The target was a Barstar family protein from Hymenobacter.

Target sequence: MVVVIDARQITDHVSFHTVFAQAFGFPEFYGKNMEAWIDCMSYLDQSTARMTTVHCEAGSAVTLRLDYAADFLERLPMIFQDLIECSAFVNWRRAVNNMPGILILAYHN

Starting nanobody sequence: QVQLQESGGGLVQAGGSLRLSCAVSGITISNYLMYWYRQAPGKQRELVAIIITAGSIGYADSAKGRFTISRDNTKNTVYLQMDNLKPEDTAVYYCNALSLADNYWGQGTQVTVSS

Structure prediction before any mutation:
Amino acid sequence: MVVVIDARQITDHVSFHTVFAQAFGFPEFYGKNMEAWIDCMSYLDQSTARMTTVHCEAGSAVTLRLDYAADFLERLPMIFQDLIECSAFVNWRRAVNNMPGILILAYHN
Amino acid sequence: QVQLQESGGGLVQAGGSLRLSCAVSGITISNYLMYWYRQAPGKQRELVAIIITAGSIGYADSAKGRFTISRDNTKNTVYLQMDNLKPEDTAVYYCNALSLADNYWGQGTQVTVSS
């Protein structure tokens, strides 16, 4: 499964969270912080957690294709770093629970 | 042994209030997604409220403005304050604790709202 993020739509922390909430269907109560992002993204293969409306099948992964990734990194290096670190943390949380990783980052310009 | 024990249900007149408690043992609730669900006879179980590990809180549309979820990590207890109760709130209310590895349910507590 591939979810495409147009990084040109990300201009600050608020828009980062809005773009991801729309792309994955985060709940109305989404707290717009990276801890909430981690919770939502950790359960992409578990629809009963009610953290997203976009799901993959159990045992599958979601490829995050970041379009205009070089532009994103140049404009917002700290937000880009947060995305990388928190994606890795999602996969690490799953690994310590003997579950396969769920996020694959792909960069596209 | 993990145990989720709901309490505080009962019979109440419409417009009244109840406070449900979910006392949890065997796990630390701050590491779990904590939910309240309800199920009326002949209906599917439905989400009422959630508090995620980060502390953000969500409500179903039917609960917004009337119900308040909270947790006390020192007592390892989750609460549901239900105000302005309506007959359509009549259901068995369940506490649920979910993590990546675990999915635990309580036995439920009956709430009956008379008109």
């Amino acid at each position: 499964m591939v979810v495409v993020i147009d990084a040109r739509q990300i201009t600050d922390h608020v828009s980062f969270h809005t773009v991801f909430a729309q792309a994955f269907g985060f709940p109305e109560f989404y707290g717009k912080n990276m801890e909430a992002w981690i919770d939502c993204m950790s359960y992409l293969d578990q629809s009963t957690a009610r953290m997203t409306t976009v799901h993959c099948e159990a045992g599958s992964a979601v490829t995050l294709r970041l379009d205009y990734a070089a532009d994103f990194l140049e404009r917002l290096p700290m937000i880009f770093q947060d995305l990388i670190e928190c994606s890795a943390f999602v996969n690490w949380r799953r690994a310590v629970n003997n579950m396969p990783g769920i996020l694959i980052l792909a960069y596209h310009n | 042994q993990v145990q989720l024990q709901e309490s505080g249900g009962g019979l109440v007149q419409a417009g009244g209030s109840l406070r449900l408690s979910c006392a949890v043992s065997g796990i630390t609730i701050s590491n779990y997604l904590m939910y309240w669900y309800r199920q009326a006879p002949g209906k599917q179980r439905e989400l009422v409220a959630i508090i995620i590990t980060a502390g953000s809180i969500g409500y179903a549309d039917s609960a917004k403005g009337r119900f308040t979820i909270s947790r006390d990590n020192t007592k390892n207890t989750v609460y549901l304050q239900m105000d302005n109760l309506k007959p359509e709130d009549t259901a068995v209310y369940y506490c649920n604790a979910l993590s990546l590895a675990d999915n635990y349910w309580g036995q439920g507590t009956q709430v009956t709202v008379s008109s």

All structures and binding effects described here were predicted by a model rather than measured, and experiments might show something different.

The first variant placed tyrosine in place of Leu100 in the nanobody's CDR3 (numbering is sequential along each chain, not by an antibody scheme). The calculation disfavored it. Leucine had packed against the target's Ser42, Tyr43, Arg93, Arg94 and Met99, while its backbone made a hydrogen bond to Tyr43. With tyrosine, the complex could not be modelled with confidence. A long, rigid ring may have fitted poorly among neighbors that suited a compact aliphatic group. The starting design remained the incumbent, the best design so far and the basis for the next substitution.

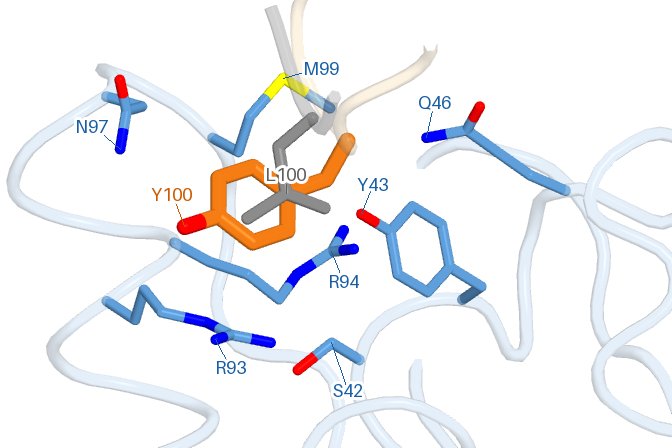
Tyrosine (orange) in place of Leu100 (gray), with target residues in blue, including Ser42, Tyr43, Arg93, Arg94 and Met99. These views use one predicted model apiece and draw its polar contacts as dashes; only those that persist from model to model count as bonds in the text.

Phenylalanine in place of Leu100 was also computed to be unfavorable. No dependable binding geometry emerged to replace leucine's packing and its backbone bond to the target's Tyr43. Phenylalanine is tyrosine without the hydroxyl, so the pair of results pointed to the size or shape of the ring, rather than its polar tip, as the likely difficulty.

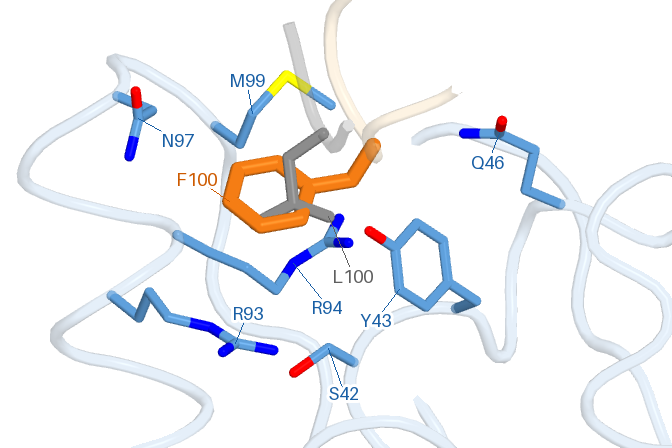
Phenylalanine in place of Leu100, shown with the target's Ser42, Tyr43, Arg93, Arg94 and Met99.

Leucine in place of Ile57, in CDR2, made no appreciable difference to the calculation. Both side chains only grazed the target's Phe29. These isomers differ in where they branch, a distinction that probably mattered little so far out on the edge of the interface. Ile57 was retained.

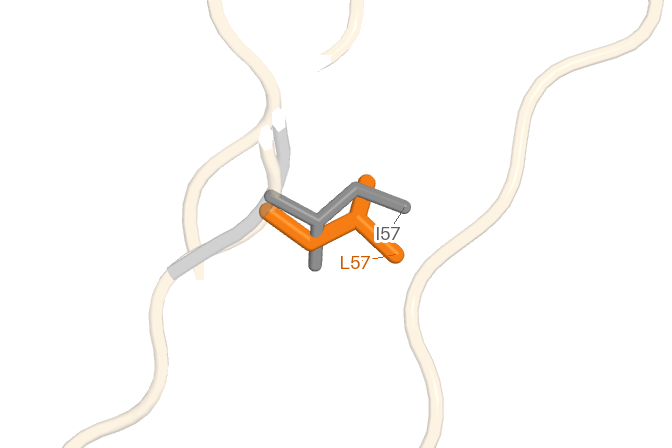
Leucine in place of Ile57, with no target residue near enough to be drawn.

Isoleucine in place of Ser99, in CDR3, was computed to be roughly neutral. Serine had made only glancing contact with the target's Tyr43 and Gln46. The variant's placement on the target was uncertain, so there was no telling whether the larger, hydrophobic side chain found anything to pack against. The incumbent kept its serine.

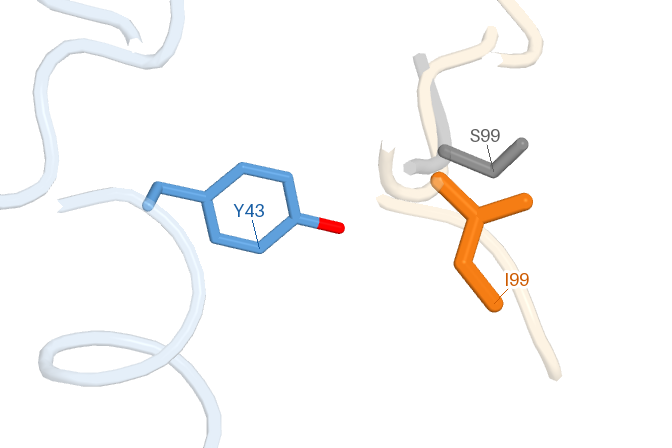
Isoleucine in place of Ser99, shown with the target's Tyr43.

Tryptophan in place of Tyr35, in CDR1, was expected to hurt. Tyrosine had done two jobs at the target's Ala49, packing against it and hydrogen bonding to its backbone. The tryptophan variant gave no reliable model of the complex. Tryptophan can also donate a hydrogen bond, but from a different point on a broader ring, and it plausibly could not satisfy both requirements at once.

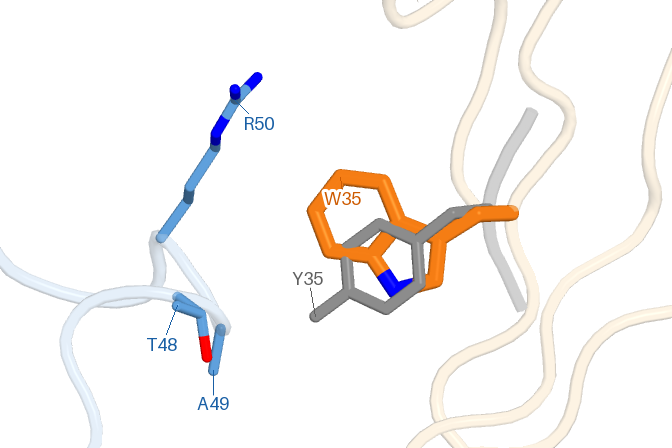
Tryptophan in place of Tyr35, shown with the target's Thr48, Ala49 and Arg50.

With glycine in place of Leu98, in CDR3, the design was disfavored by the calculation. Leucine had also rested against the target's Ala49, and without it the model did not settle on a convincing arrangement. Glycine removes the side chain and makes the backbone more flexible, so either lost packing or a looser loop could have been responsible.

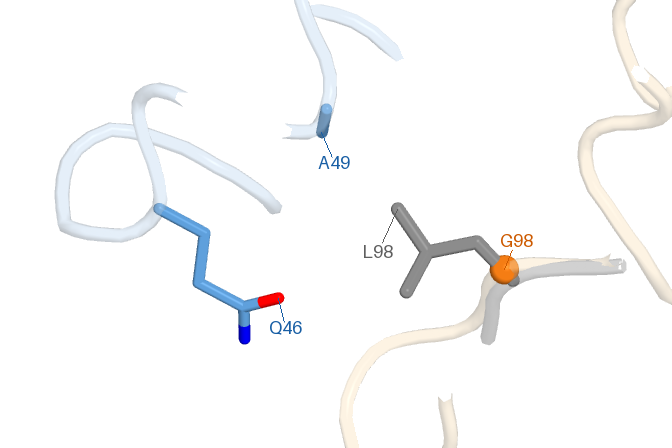
Glycine in place of Leu98, shown with the target's Gln46 and Ala49.

Threonine in place of Ser56, in CDR2, was computed to be unfavorable. Serine had lightly brushed the target's Phe29 and Gly31, and the threonine variant could not be positioned with any certainty. Threonine keeps the hydroxyl but adds a branch beside the backbone, which may have been awkward in this loop. Serine's faint contacts did not themselves explain the loss.

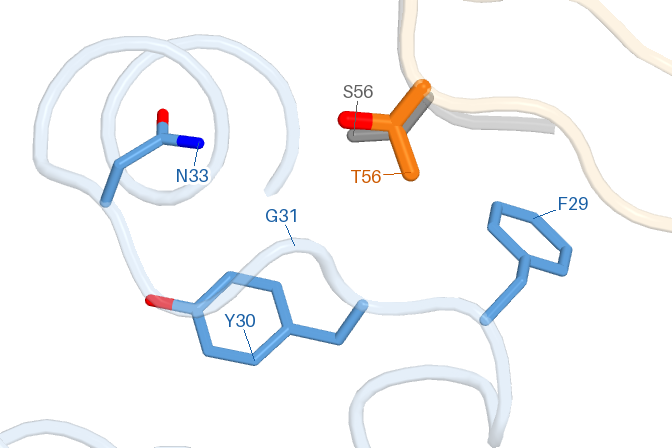
Threonine in place of Ser56, shown with the target's Phe29, Tyr30, Gly31 and Asn33.

The calculation disfavored isoleucine in place of Leu33, in CDR1. Leucine had packed against the target's Tyr43 and Met51, whereas isoleucine left the binding geometry in doubt. The two are equal in size and similarly hydrophobic, which suggested that shape mattered here. Isoleucine carries its branch closer to the backbone and may have presented less surface where the target lay.

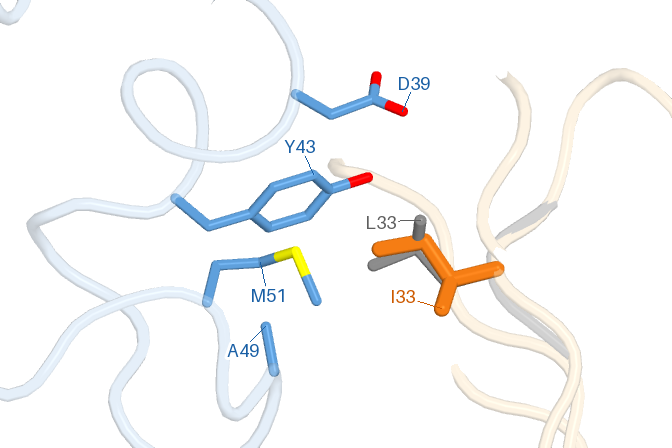
Isoleucine in place of Leu33, shown with the target's Asp39, Tyr43, Ala49 and Met51.

Phenylalanine in place of Leu33 was favored by the calculation. The ring kept leucine's contacts with the target's Tyr43 and Met51 and also packed against Asp39. Aromatic rings generally pair well with both tyrosine and methionine, and this one apparently filled the space more completely without adding a branch near the backbone. The Phe33 variant became the incumbent.

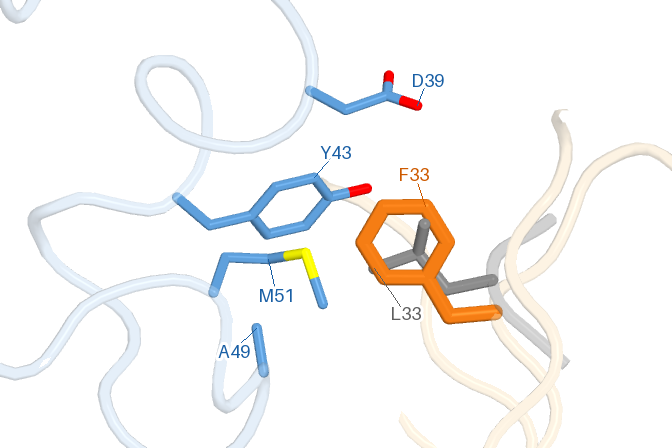
Phenylalanine in place of Leu33, shown with the target's Asp39, Tyr43, Ala49 and Met51.

Asparagine in place of Gly58, in CDR2, was expected to hurt. Glycine had just skimmed the target's Phe29, and the asparagine variant yielded no trustworthy complex. A glycine can matter simply by leaving room, so the added side chain may have crowded the target's ring or disturbed the nanobody's own backbone. Gly58 stayed.

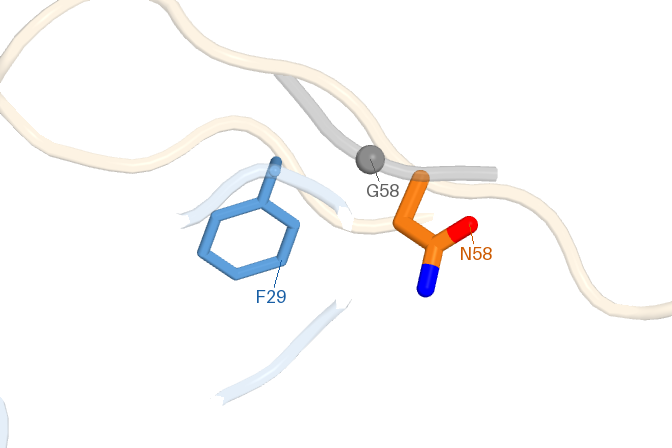
Asparagine in place of Gly58, shown with the target's Phe29.

Lysine in place of Tyr59, also in CDR2, left the prediction essentially unchanged. Neither residue held a consistent contact with the target. Even exchanging an aromatic ring for a positive charge can count for little when the side chain has no partner across the interface, and the substitution was not carried forward.

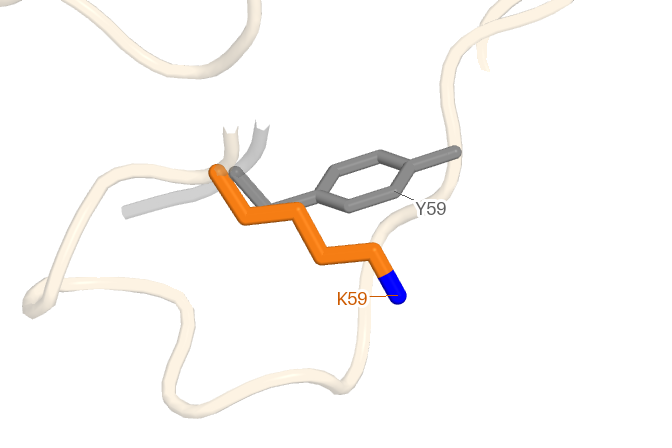
Lysine in place of Tyr59, with no target residue close enough to appear.

Tryptophan in place of Phe33 was strongly disfavored. Phenylalanine had fitted against the target's Asp39, Tyr43 and Met51, but the larger ring system left the model without a credible binding arrangement. The gain from leucine to phenylalanine was therefore no general reward for bulk. The site seemed to have a size limit that tryptophan exceeded.

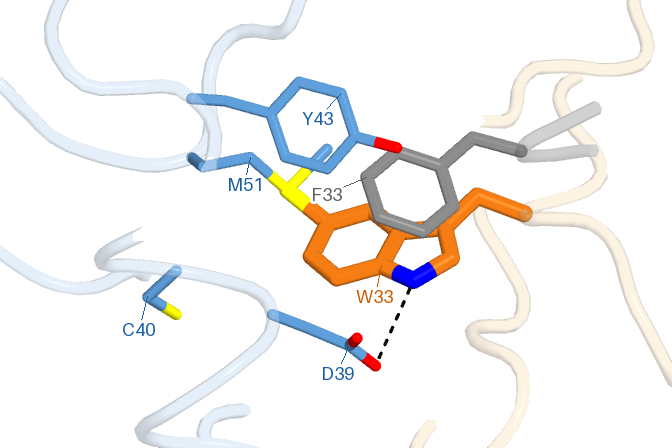
Tryptophan in place of Phe33, shown with the target's Asp39, Cys40, Tyr43 and Met51.

Serine in place of Ala54, in CDR2, was computed to be favorable. Alanine had packed against the target's Glu35 in the starting design, but it had no persistent target contact in the incumbent, and neither did serine in the variant. A small polar residue may have suited an exposed loop better, although the contacts did not account for the gain. The new incumbent carried Phe33 and Ser54.

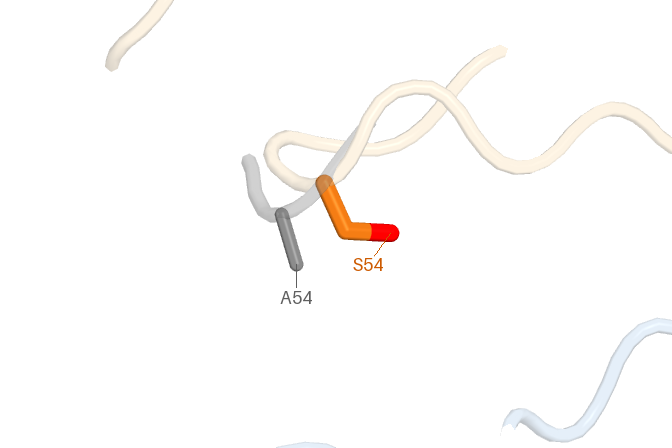
Serine in place of Ala54, with no target residue within drawing range.

Methionine in place of Ser56 was expected to hurt. Serine had scarcely reached the target's Phe29, whereas methionine packed against Phe29, Tyr30, Gly31 and Ala36. The nanobody's Thr53 also regained a hydrogen bond to the target's Asp39 that had been present in the starting design. However, the nanobody's Ile52 lost its packing on Phe29. One reading was that the two hydrophobic side chains competed for the same part of the target. Additional contacts had not made a better design, and Ser56 was kept.

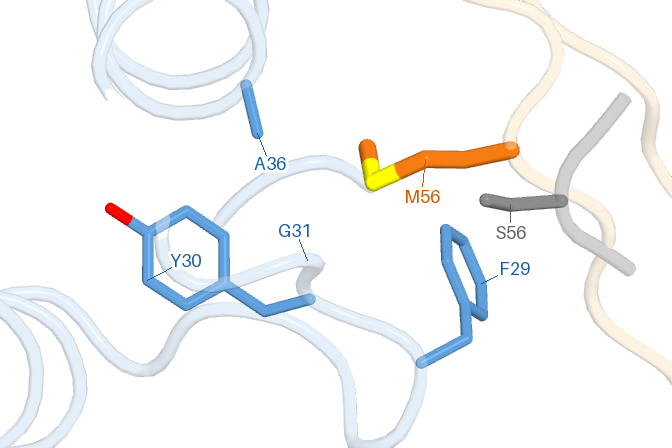
Methionine in place of Ser56, shown with the target's Phe29, Tyr30, Gly31 and Ala36.

Tyrosine in place of Leu100, now alongside Phe33 and Ser54, was computed to be highly unfavorable. In this incumbent, leucine packed against the target's Ser42, Tyr43, Arg93 and Met99, with backbone hydrogen bonds to Tyr43 and Gln46. Tyrosine again left the complex poorly defined. Substitutions in the other loops had evidently not made this site any more welcoming to a ring.

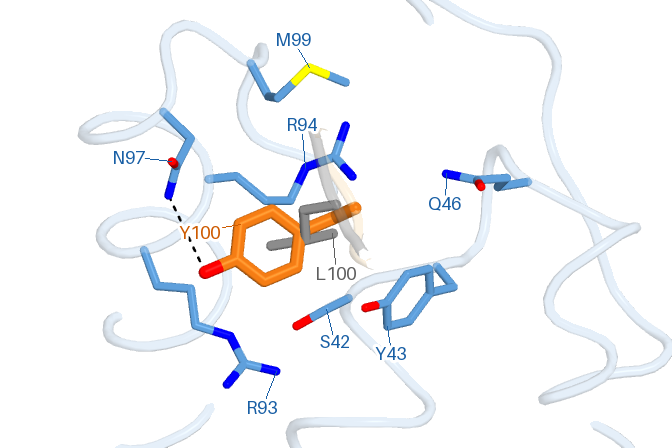
Tyrosine in place of Leu100, shown with target residues including Ser42, Tyr43, Gln46, Arg93 and Met99.

Threonine in place of Ile52, in CDR2, was expected to help. Isoleucine had packed against the target's Phe29, while threonine lay against Met51 instead. Its neighbors in the loop engaged as well: Thr53 hydrogen bonded to the target's Asp39, and Ser54 packed against Glu35 and bonded to Asp39 through its backbone. Threonine is branched like isoleucine but smaller and polar, and it probably let the loop settle closer to this acidic stretch of helix. The incumbent now carried Phe33, Thr52 and Ser54.

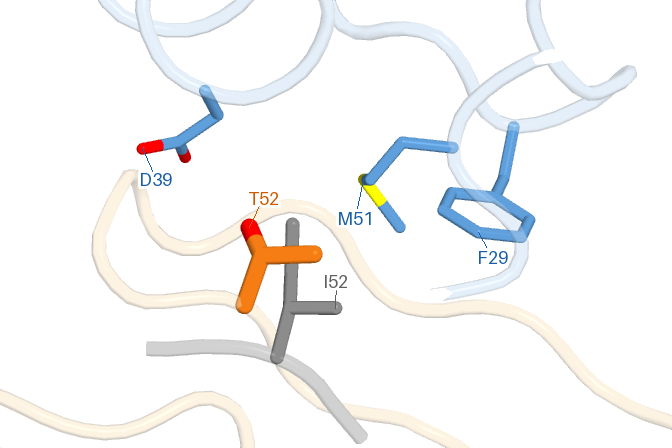
Threonine in place of Ile52, shown with the target's Phe29, Asp39 and Met51.

Methionine in place of Ser56, this time alongside Thr52, was favored by the calculation. Serine had packed only against the target's Phe29, while methionine extended across Phe29, Tyr30, Gly31, Ala36 and Asp39. The nanobody's Thr52 gained a hydrogen bond to Asp39, although Leu100 lost its contact with the target's Met99.

The same substitution had been disfavored before, and the two backgrounds differed only at position 52. Shrinking that residue had plausibly made room for methionine, whose flexible, unbranched chain could follow the surface in a way that threonine at 56 could not. A substitution rejected once can deserve another test after a neighbor changes. Met56 joined the incumbent.

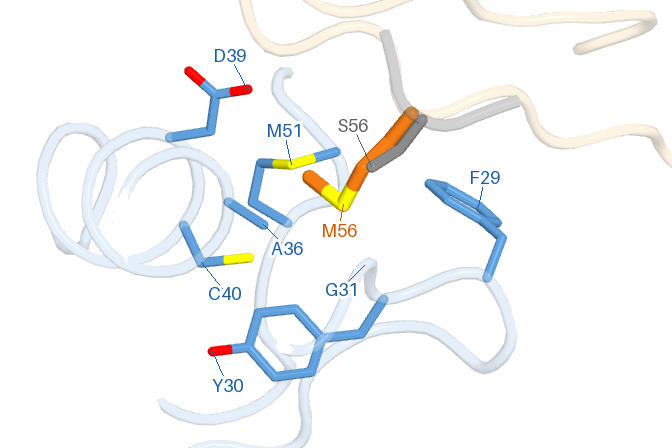
Methionine in place of Ser56, shown with target residues including Phe29, Tyr30, Gly31, Ala36 and Asp39.

Serine in place of Phe33 was expected to hurt greatly. The ring's packing against the target's Asp39, Tyr43 and Met51 dwindled to a faint touch on Met51, and the nanobody's Met56 lost its contact with Asp39 too. Serine probably left the space unfilled. Together with the isoleucine and tryptophan results, this suggested that position 33 needed a hydrophobic group of quite particular size and shape.

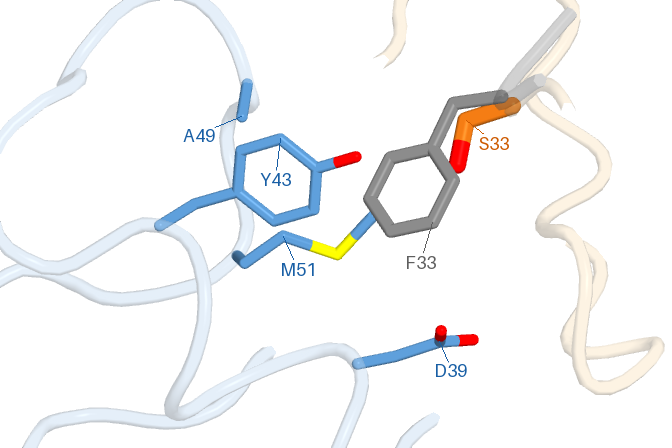
Serine in place of Phe33, shown with the target's Asp39, Tyr43, Ala49 and Met51.

The calculation disfavored valine in place of Ser99. Serine had been in marginal contact with the target's Tyr43 and Gln46, and valine was similarly marginal against Tyr43 and Arg93. Next door, the nanobody's Leu100 picked up the target's Asn97 and Met99 but lost Ser42. That shift may have been costly, though isoleucine, also branched, had been neutral in the starting design, so branching alone was not a sufficient explanation. Neither hydrophobic replacement had improved on serine, which stayed.

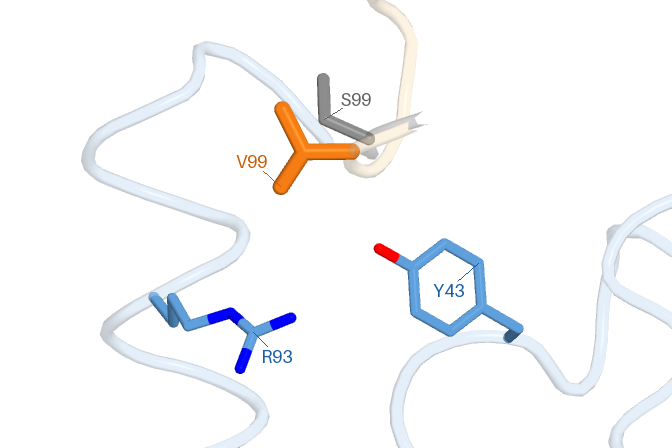
Valine in place of Ser99, shown with the target's Tyr43 and Arg93.

The best design overall therefore had phenylalanine in place of Leu33, threonine in place of Ile52, serine in place of Ala54 and methionine in place of Ser56. The calculation strongly favored it over the starting nanobody, and its interface was predicted with confidence.

Final nanobody sequence: QVQLQESGGGLVQAGGSLRLSCAVSGITISNYFMYWYRQAPGKQRELVAIITTSGMIGYADSAKGRFTISRDNTKNTVYLQMDNLKPEDTAVYYCNALSLADNYWGQGTQVTVSS

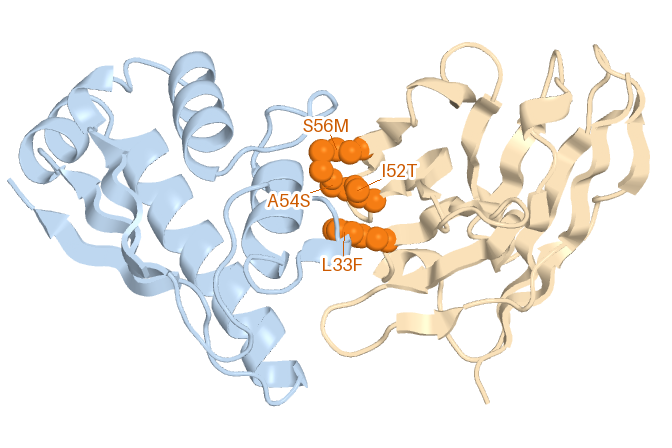
The whole final complex, with the target in pale blue, the nanobody in pale orange and the side chains that differ from the start as orange spheres.

Taken together, the predictions favored a binder with closely fitted hydrophobic groups around the target's Tyr43. Phenylalanine was preferred at binder position 33, against Asp39, Tyr43 and Met51. Leucine was preferred at 100, against Ser42, Tyr43, Arg93 and Arg94, with its backbone bonded to Tyr43 and Gln46. The target's Ala49 was best served by keeping the binder's Tyr35 and Leu98.

In CDR2, the predictions favored small hydroxyl-bearing residues, with Thr52, Thr53 and Ser54 all hydrogen bonding to the target's Asp39 in the final model. Methionine at 56 covered the adjacent surface around the target's Phe29, but was favored only with threonine at 52. Other modelled contacts were never tested by substitution: the binder's Ile50 on Phe29, its framework residues Tyr37 and Leu47 on Arg50, and a salt bridge from its Lys64 to Glu28.

The substitutions to avoid, by these predictions, were aromatic rings at binder position 100, tryptophan at 33 or 35, serine or isoleucine at 33, glycine at 98, threonine at 56, asparagine at 58 and valine at 99. The changes tried at 57 and 59 offered no computed advantage.